User: The target is an SDR family NAD(P)-dependent oxidoreductase.

Target sequence: MLPRQRGSLFFTGASGSLRGRANFAHFASAKAGLRNLAQSLAREFGPQGLHIAHFIIDGVIDGQMIRERFPEFVERMGADGALKPDAIAQTVFHIHQQHPSAWSHEVDLRPFKENW

Starting minibinder: SRLERLVEEGELERLFSMLISDDVTVRIPEREGVVRLNINLGDRMDLLPRILERAFEVFAQAEPGDDRIVIVNL

Predicted structure:
């Protein structure tokens, strides 16, 4: 089905969006399951040319919803304290373009100020 | 059940819009054979098999020379 074709199937999760939810334990369990799924898919379909990677977004994303509804929150985080959507997208596209001899599989993205 | 109602096509579209990270996906270029598909899963891990089927359909329909990017968000 996928011989000699290139493509990327990326899995992402944003810890900032998890902070806005009432049930962090539920999302933590789902996130661990996603990590294992991404690894399994990468092992099965990577040799067929499908780049499967898991992006761990560890921080608040400075997106439209946050800017509109919680502008004070973005201001409190300070300069570059929230992930810029353009910066994330640039990294995602870069990983998509990686040479197949040196694919990334799991990538952490976080603001340089993030406590982790 | 509540789960069955959410699986209906109209509820799947609502789920696709639930996560903040939508802003990231729209910034990934769609040009020169690059096609993106953003799927916001939220807390609906039970839908993951259907989401994966959709993702693999995207790759199966690709023409020679196409690159496809499918992003599944939690």
């Amino acid at each position: 089905m996928l011989p000699r074709q290139r493509g990327s199937l990326f899995f992402t999760g944003a810890s900032g969006s998890l902070r806005g939810r009432a049930n962090f334990a539920h999302f933590a369990s789902a996130k661990a399951g996603l990590r294992n799924l991404a690894q399994s898919l990468a092992r099965e379909f990577g040799p067929q040319g499908l780049h499967i990677a898991h992006f761990i977004i560890d921080g608040v994303i400075d997106g439209q919803m946050i800017r509109e509804r919680f502008p004070e929150f973005v201001e409190r985080m300070g300069a570059d304290g929230a992930l810029k959507p353009d910066a994330i997208a640039q990294t995602v596209f870069h990983i998509h373009q990686q040479h197949p001899s040196a694919w990334s599989h799991e990538v952490d993205l976080r603001p340089f100020k993030e406590n982790w | 059940s509540r789960l069955e109602r959410l699986v209906e096509e109209g509820e799947l579209e609502r789920l696709f819009s639930m996560l903040i990270s939508d802003d990231v996906t729209v910034r990934i270029p769609e040009r020169e054979g690059v096609v993106r598909l953003n799927i916001n899963l939220g807390d609906r891990m039970d839908l993951l098999p259907r989401i994966l089927e959709r993702a693999f359909e995207v790759f199966a329909q690709a023409e020679p020379g196409d690159d496809r990017i499918v992003i599944v968000n939690l």

All structures and outcomes here are computer predictions, with nothing measured in a lab.

What happens when the binder takes M to I at position 45 and V to I at position 72?

Model: The pair is computed to be neutral, so the start remains the current lead. In helix 3, binder I45 touches target A30, where methionine had no lasting contact. In strand 3, binder I72 keeps valine's backbone hydrogen bonds to target F10 and T12 and its contact with F11, and also reaches L9. Meanwhile, binder L52 loses target L41.

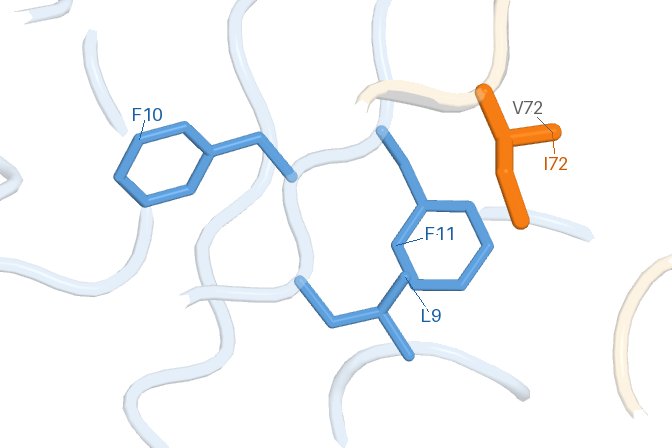
V to I at position 72 beside target L9, F10 and F11, with the old side chain gray, the new orange and the target blue. These views use one predicted model apiece and draw its polar contacts as dashes; only those that persist from model to model count as bonds in the text.

User: What about F to I at position 56?

Model: That is computed to be unfavorable. Binder F56, in helix 3, rests against target L2, L9, F45 and L50, and the mutant cannot be placed reliably. The smaller isoleucine may cover this hydrophobic patch less well.

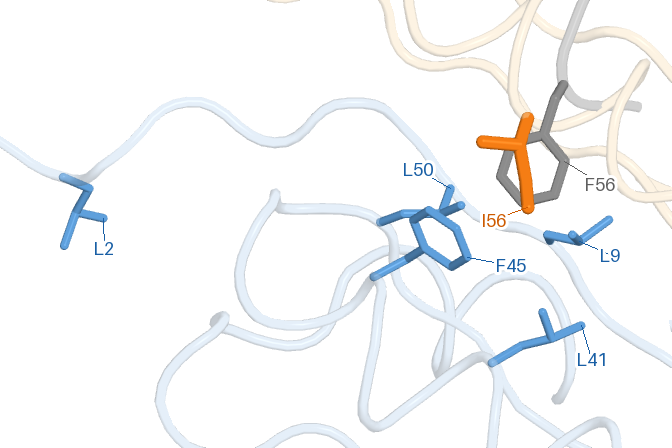
F to I at position 56, with target L2, L9, L41, F45 and L50.

User: And I to R at position 69?

Model: The computed effect is unfavorable. Binder I69, in strand 3, sits against target F10, F93 and H96. With arginine no dependable pose emerges, perhaps because a long, charged side chain fits poorly among those rings.

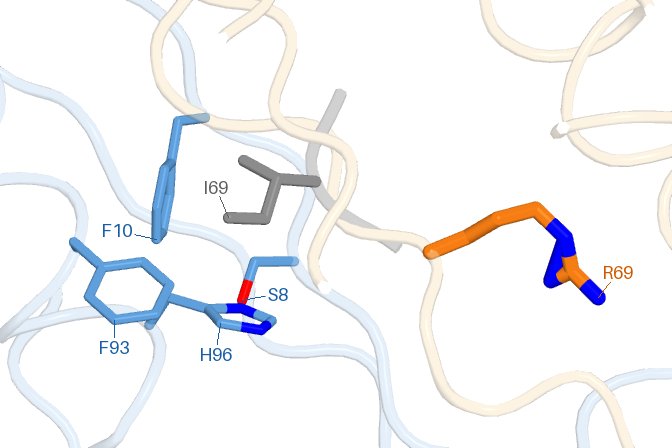
I to R at position 69, overlaid on the earlier pose, with target F10, F93 and H96.

User: How does F to N at position 59 fare?

Model: It is also computed to be unfavorable. The ring of binder F59, in helix 3, lies across target G7, S8, L9 and L50. The mutant's placement is uncertain, and small, polar asparagine probably cannot replace that broad surface.

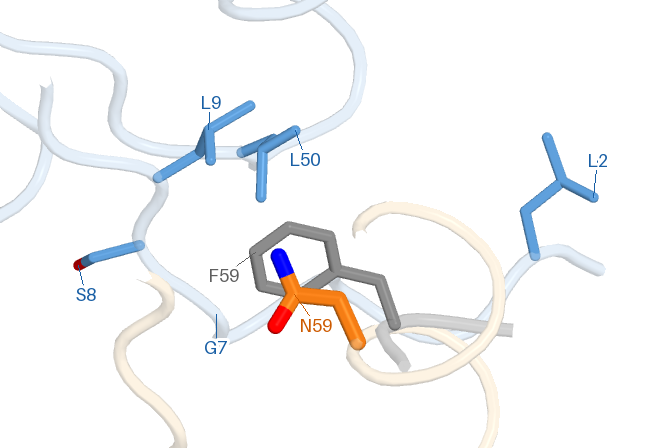
F to N at position 59, with target G7, S8, L9 and L50.

User: What of S to G at position 21 with V to A at position 72?

Model: Together they are computed to be unfavorable, leaving no trustworthy pose. Binder S21 is a loop residue without a stable target partner, while V72 pairs with the target strand and touches its F11. Alanine could leave a gap and glycine could loosen the loop, but neither is tested alone.

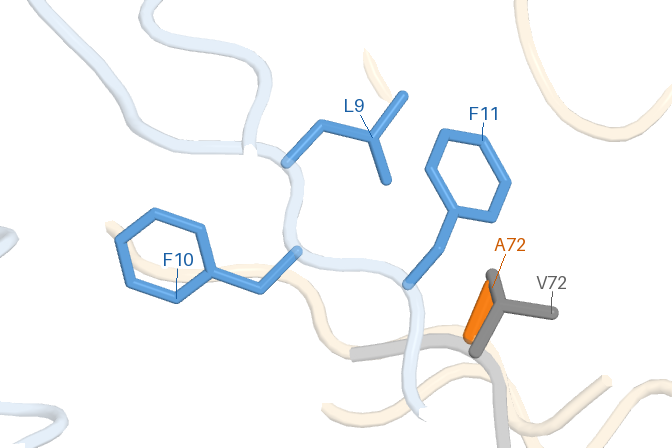
V to A at position 72, with target L9, F10 and F11.

User: Suppose F to I at position 56 comes with L to T at position 74?

Model: This mutant is computed to be neutral and is not kept. The pose shifts, binder I56 retains only target F45, and binder D23 loses target G63, Q64 and P85. At the binder's end, T74 keeps leucine's backbone bond to target T12 and contact with L34, while its hydroxyl adds a hydrogen bond to the T12 backbone. Since the edit at 56 is unfavorable alone, threonine seems to compensate.

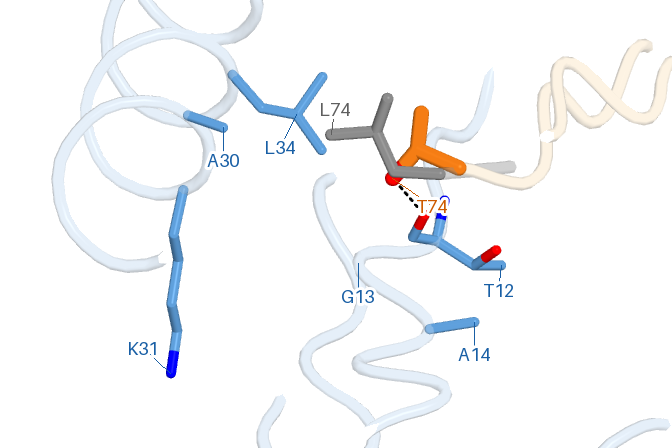
L to T at position 74, with target T12, G13 and L34.

User: How about F to Y at position 59 and I to S at position 69?

Model: They are computed to be strongly unfavorable. Binder F59 covers target G7 through L9 and L50, and binder I69 meets target F10, F93 and H96, but the mutant has no reliable placement. Hydroxyls may suit these largely nonpolar sites poorly, though each edit's share is unknown.

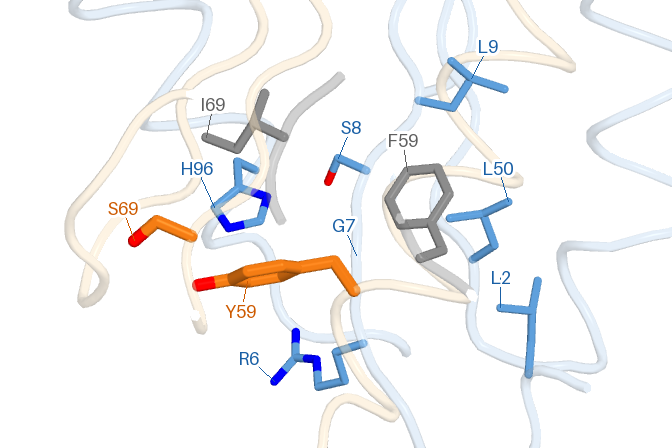
F to Y at position 59 and I to S at position 69, overlaid on the earlier pose, with target S8, L9, L50 and H96.

User: What does L to K at binder position 41 do?

Model: Its computed effect is neutral, so the current lead stays. Neither side chain at this loop position holds on to the target. Binder D23 again loses target G63, Q64 and P85, suggesting those contacts matter little.

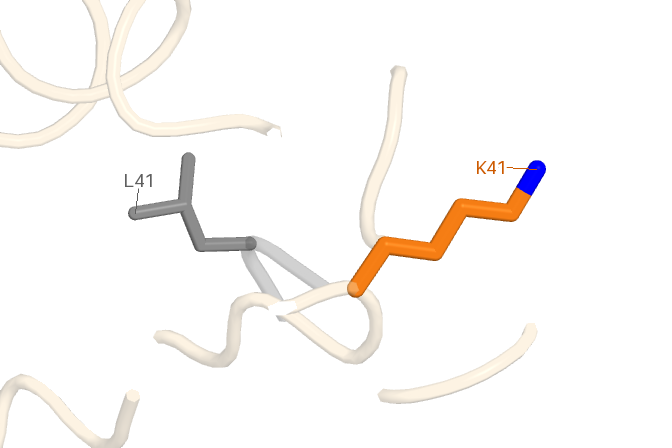
L to K at position 41, with the old binder overlaid on the new pose and no target residue nearby.

User: And V to T at position 34 with A to L at position 62?

Model: That combination is computed to be unfavorable, and its pose is uncertain. Neither original loop residue touches the target consistently, so the contacts do not explain the result.

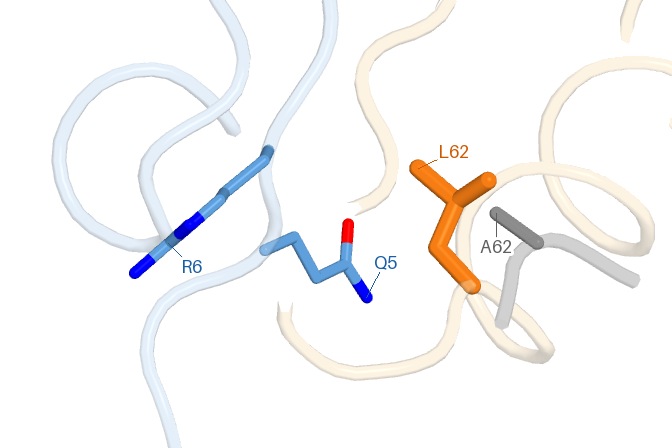
A to L at position 62, with target Q5 and R6.

User: What about R to D at position 27 and L to S at position 74?

Model: This mutant is computed to be favorable and becomes the current lead. In strand 1, binder R27 touched target P85 and formed a salt bridge with D86, whereas aspartate only grazes target A89. Binder S74 keeps the backbone bond to target T12 but gives up L34. The pose shifts, bringing binder V26 against target T12 and I88. This comparison cannot divide the credit between the edits.

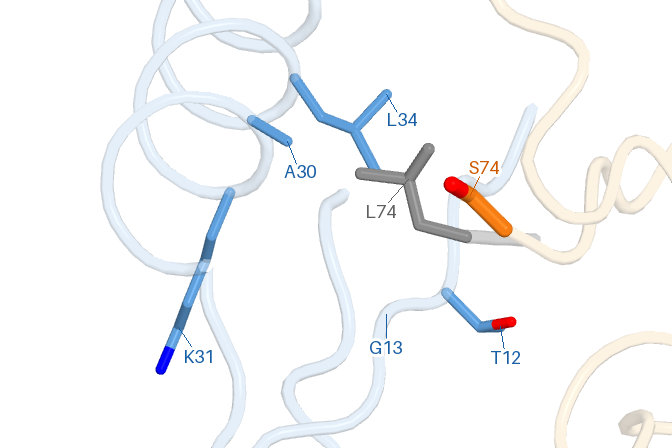
L to S at position 74, with target T12, G13 and L34.

User: From there, what of V to Y at position 24 and V to Q at position 72?

Model: The result is computed to be very unfavorable, with no credible pose. In the current lead, binder loop residue V24 touches target I61, and binder V72 lies against target F11. Tyrosine might crowd the loop, or polar glutamine might disturb the strand's hydrophobic packing.

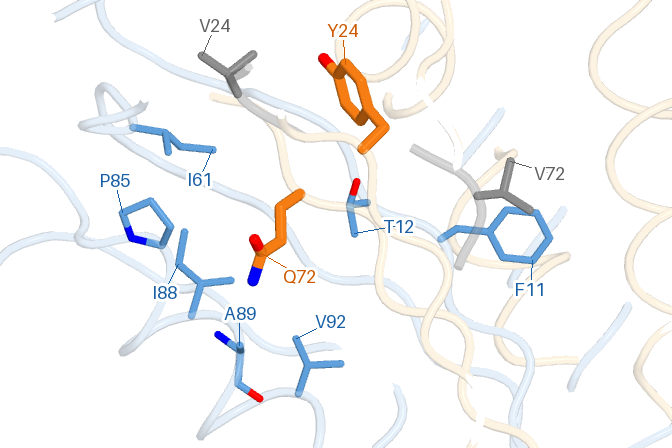
V to Y at position 24 and V to Q at position 72, overlaid on the earlier pose, with target F11, T12 and I61.

User: And F to I at position 16?

Model: It is computed to make little difference and is not carried forward. Neither residue at this helix 2 position steadily engages the target. Elsewhere, binder D23 loses target M65 and binder V34 loses target F93, at no apparent cost.

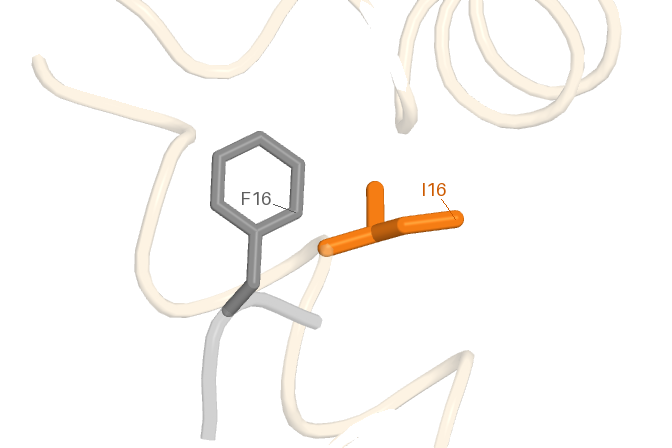
F to I at position 16, with the old binder overlaid on the new pose and no target residue in range.

User: How do R to V at position 68 and I to L at position 69 fare?

Model: They are computed to be favorable, and both join the current lead. In strand 3, binder V68 keeps arginine's backbone bond to target S8 and adds one to R6. Binder L69 meets target F10, F93 and H96, as isoleucine did. As the pose shifts, target R6 also gains a backbone bond with binder D66 and a salt bridge with binder D67. Valine's preference for strands, or removing a positive charge near target R6, may extend the pairing, though leucine could contribute too.

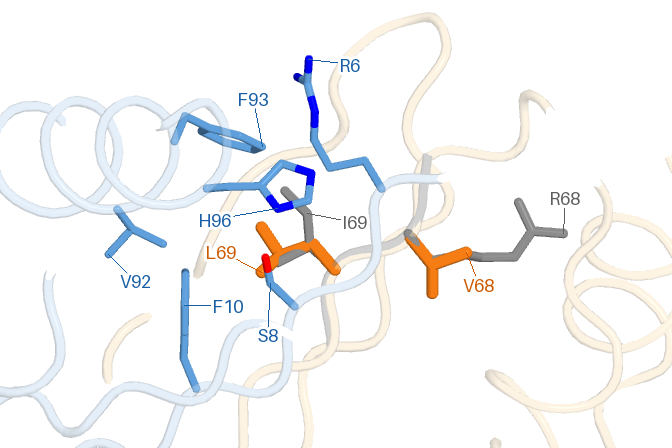
R to V at position 68 and I to L at position 69, with target R6, S8, F10, F93 and H96.

User: What about V to I at position 72 by itself?

Model: Here it is computed to be favorable, and it is kept. Binder I72 preserves the backbone bonds to target F10 and T12 and the contact with F11, and its extra carbon plausibly helps by reaching target L9. Binder L69 gains target S8, while binder I28 leaves target A89 and V92. The earlier neutral result may reflect the accompanying edit at 45 or the different background.

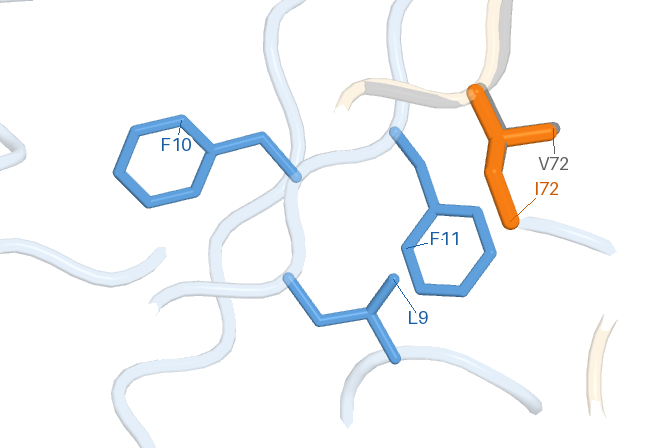
V to I at position 72, with target L9, F10 and F11.

User: And S to L at position 74?

Model: This reversal is computed to be strongly unfavorable, so serine stays. In the current lead, binder S74 bonds to the target T12 backbone through both its backbone and its hydroxyl. Leucine keeps only the backbone bond and regains target L34. Binder V26 and I28 recover contacts, while binder I71 loses target V92. As threonine also suggested, a hydroxyl here seems worth more than hydrophobic bulk.

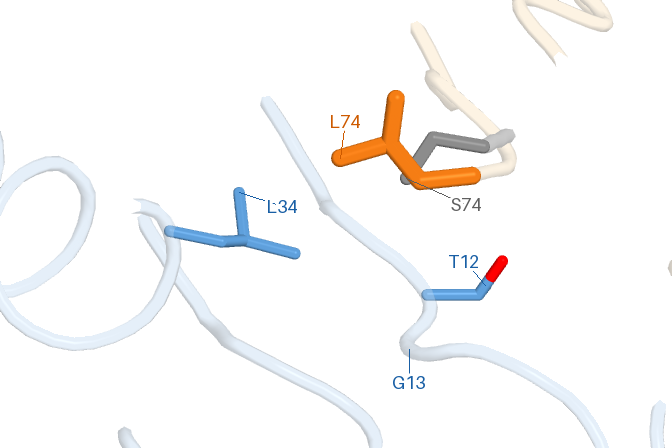
S to L at position 74, with target T12, G13 and L34.

User: What of V to Q at position 7 and R to D at position 14?

Model: These are computed to be neutral, leaving the current lead unchanged. The positions lie in binder helices 1 and 2, without persistent target contacts before or after.

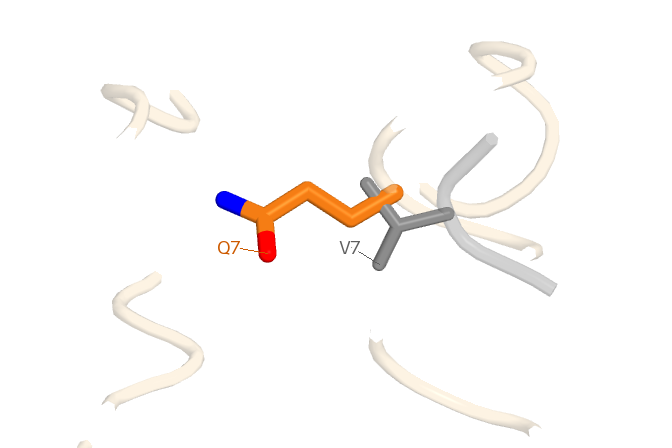
V to Q at position 7, with no target residue close enough to show.

User: And I to R at position 72 with N to H at position 73?

Model: The pair is computed to be highly unfavorable. Binder R72 only brushes target T12, losing isoleucine's backbone bonds and its packing against target L9 and F11. Binder H73 pairs backbone to backbone with target T12, replacing asparagine's hydrogen bond. Binder D67 now pairs with target S8, and binder V68 loses target R6. The strand appears to slip out of register, possibly to avoid burying arginine, though histidine's role is not separated.

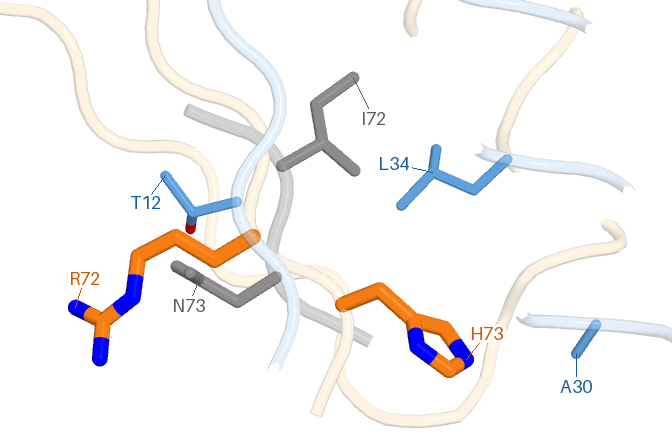
I to R at position 72 and N to H at position 73, with the old binder overlaid on the new pose, beside target T12, A30 and L34.

User: Which design is best overall?

Model: It is the current lead: SRLERLVEEGELERLFSMLISDDVTVDIPEREGVVRLNINLGDRMDLLPRILERAFEVFAQAEPGDDVLVIINS

It carries R to D at position 27, R to V at position 68, I to L at position 69, V to I at position 72 and L to S at position 74. It is computed to be far more favorable than the start, with a confidently predicted interface.

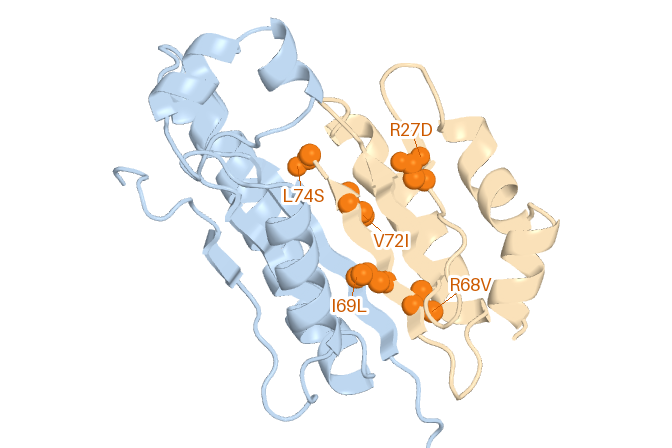
The final complex, with the target pale blue, the binder pale orange and side chains that differ from the start as orange spheres.

User: What does this target want from a binder?

Model: The predictions favor a strand that pairs along target R6 through T12, using the backbones of binder positions 66, 68, 70, 72 and 74. Its core should be hydrophobic, with isoleucine at 72 against target L9 and F11, and leucine or isoleucine at 69 against target F10 and H96. Valine at 68 is favored together with leucine at 69. The ends suit polar residues: aspartate at 67 near target R6 and H96, and a small hydroxyl side chain at 74 for the target T12 backbone.

Alongside the strand, they favor a hydrophobic helix face, with binder L48 and L52 on target L37, and binder F56 and F59 over target L9 and L50.

They disfavor shrinking those phenylalanines or restoring leucine at 74, and every mutant with a polar or charged residue at 59, 69 or 72 is computed to be unfavorable. Positions without target contacts often tolerate edits, but the paired loop edits at 34 and 62 warn against assuming so.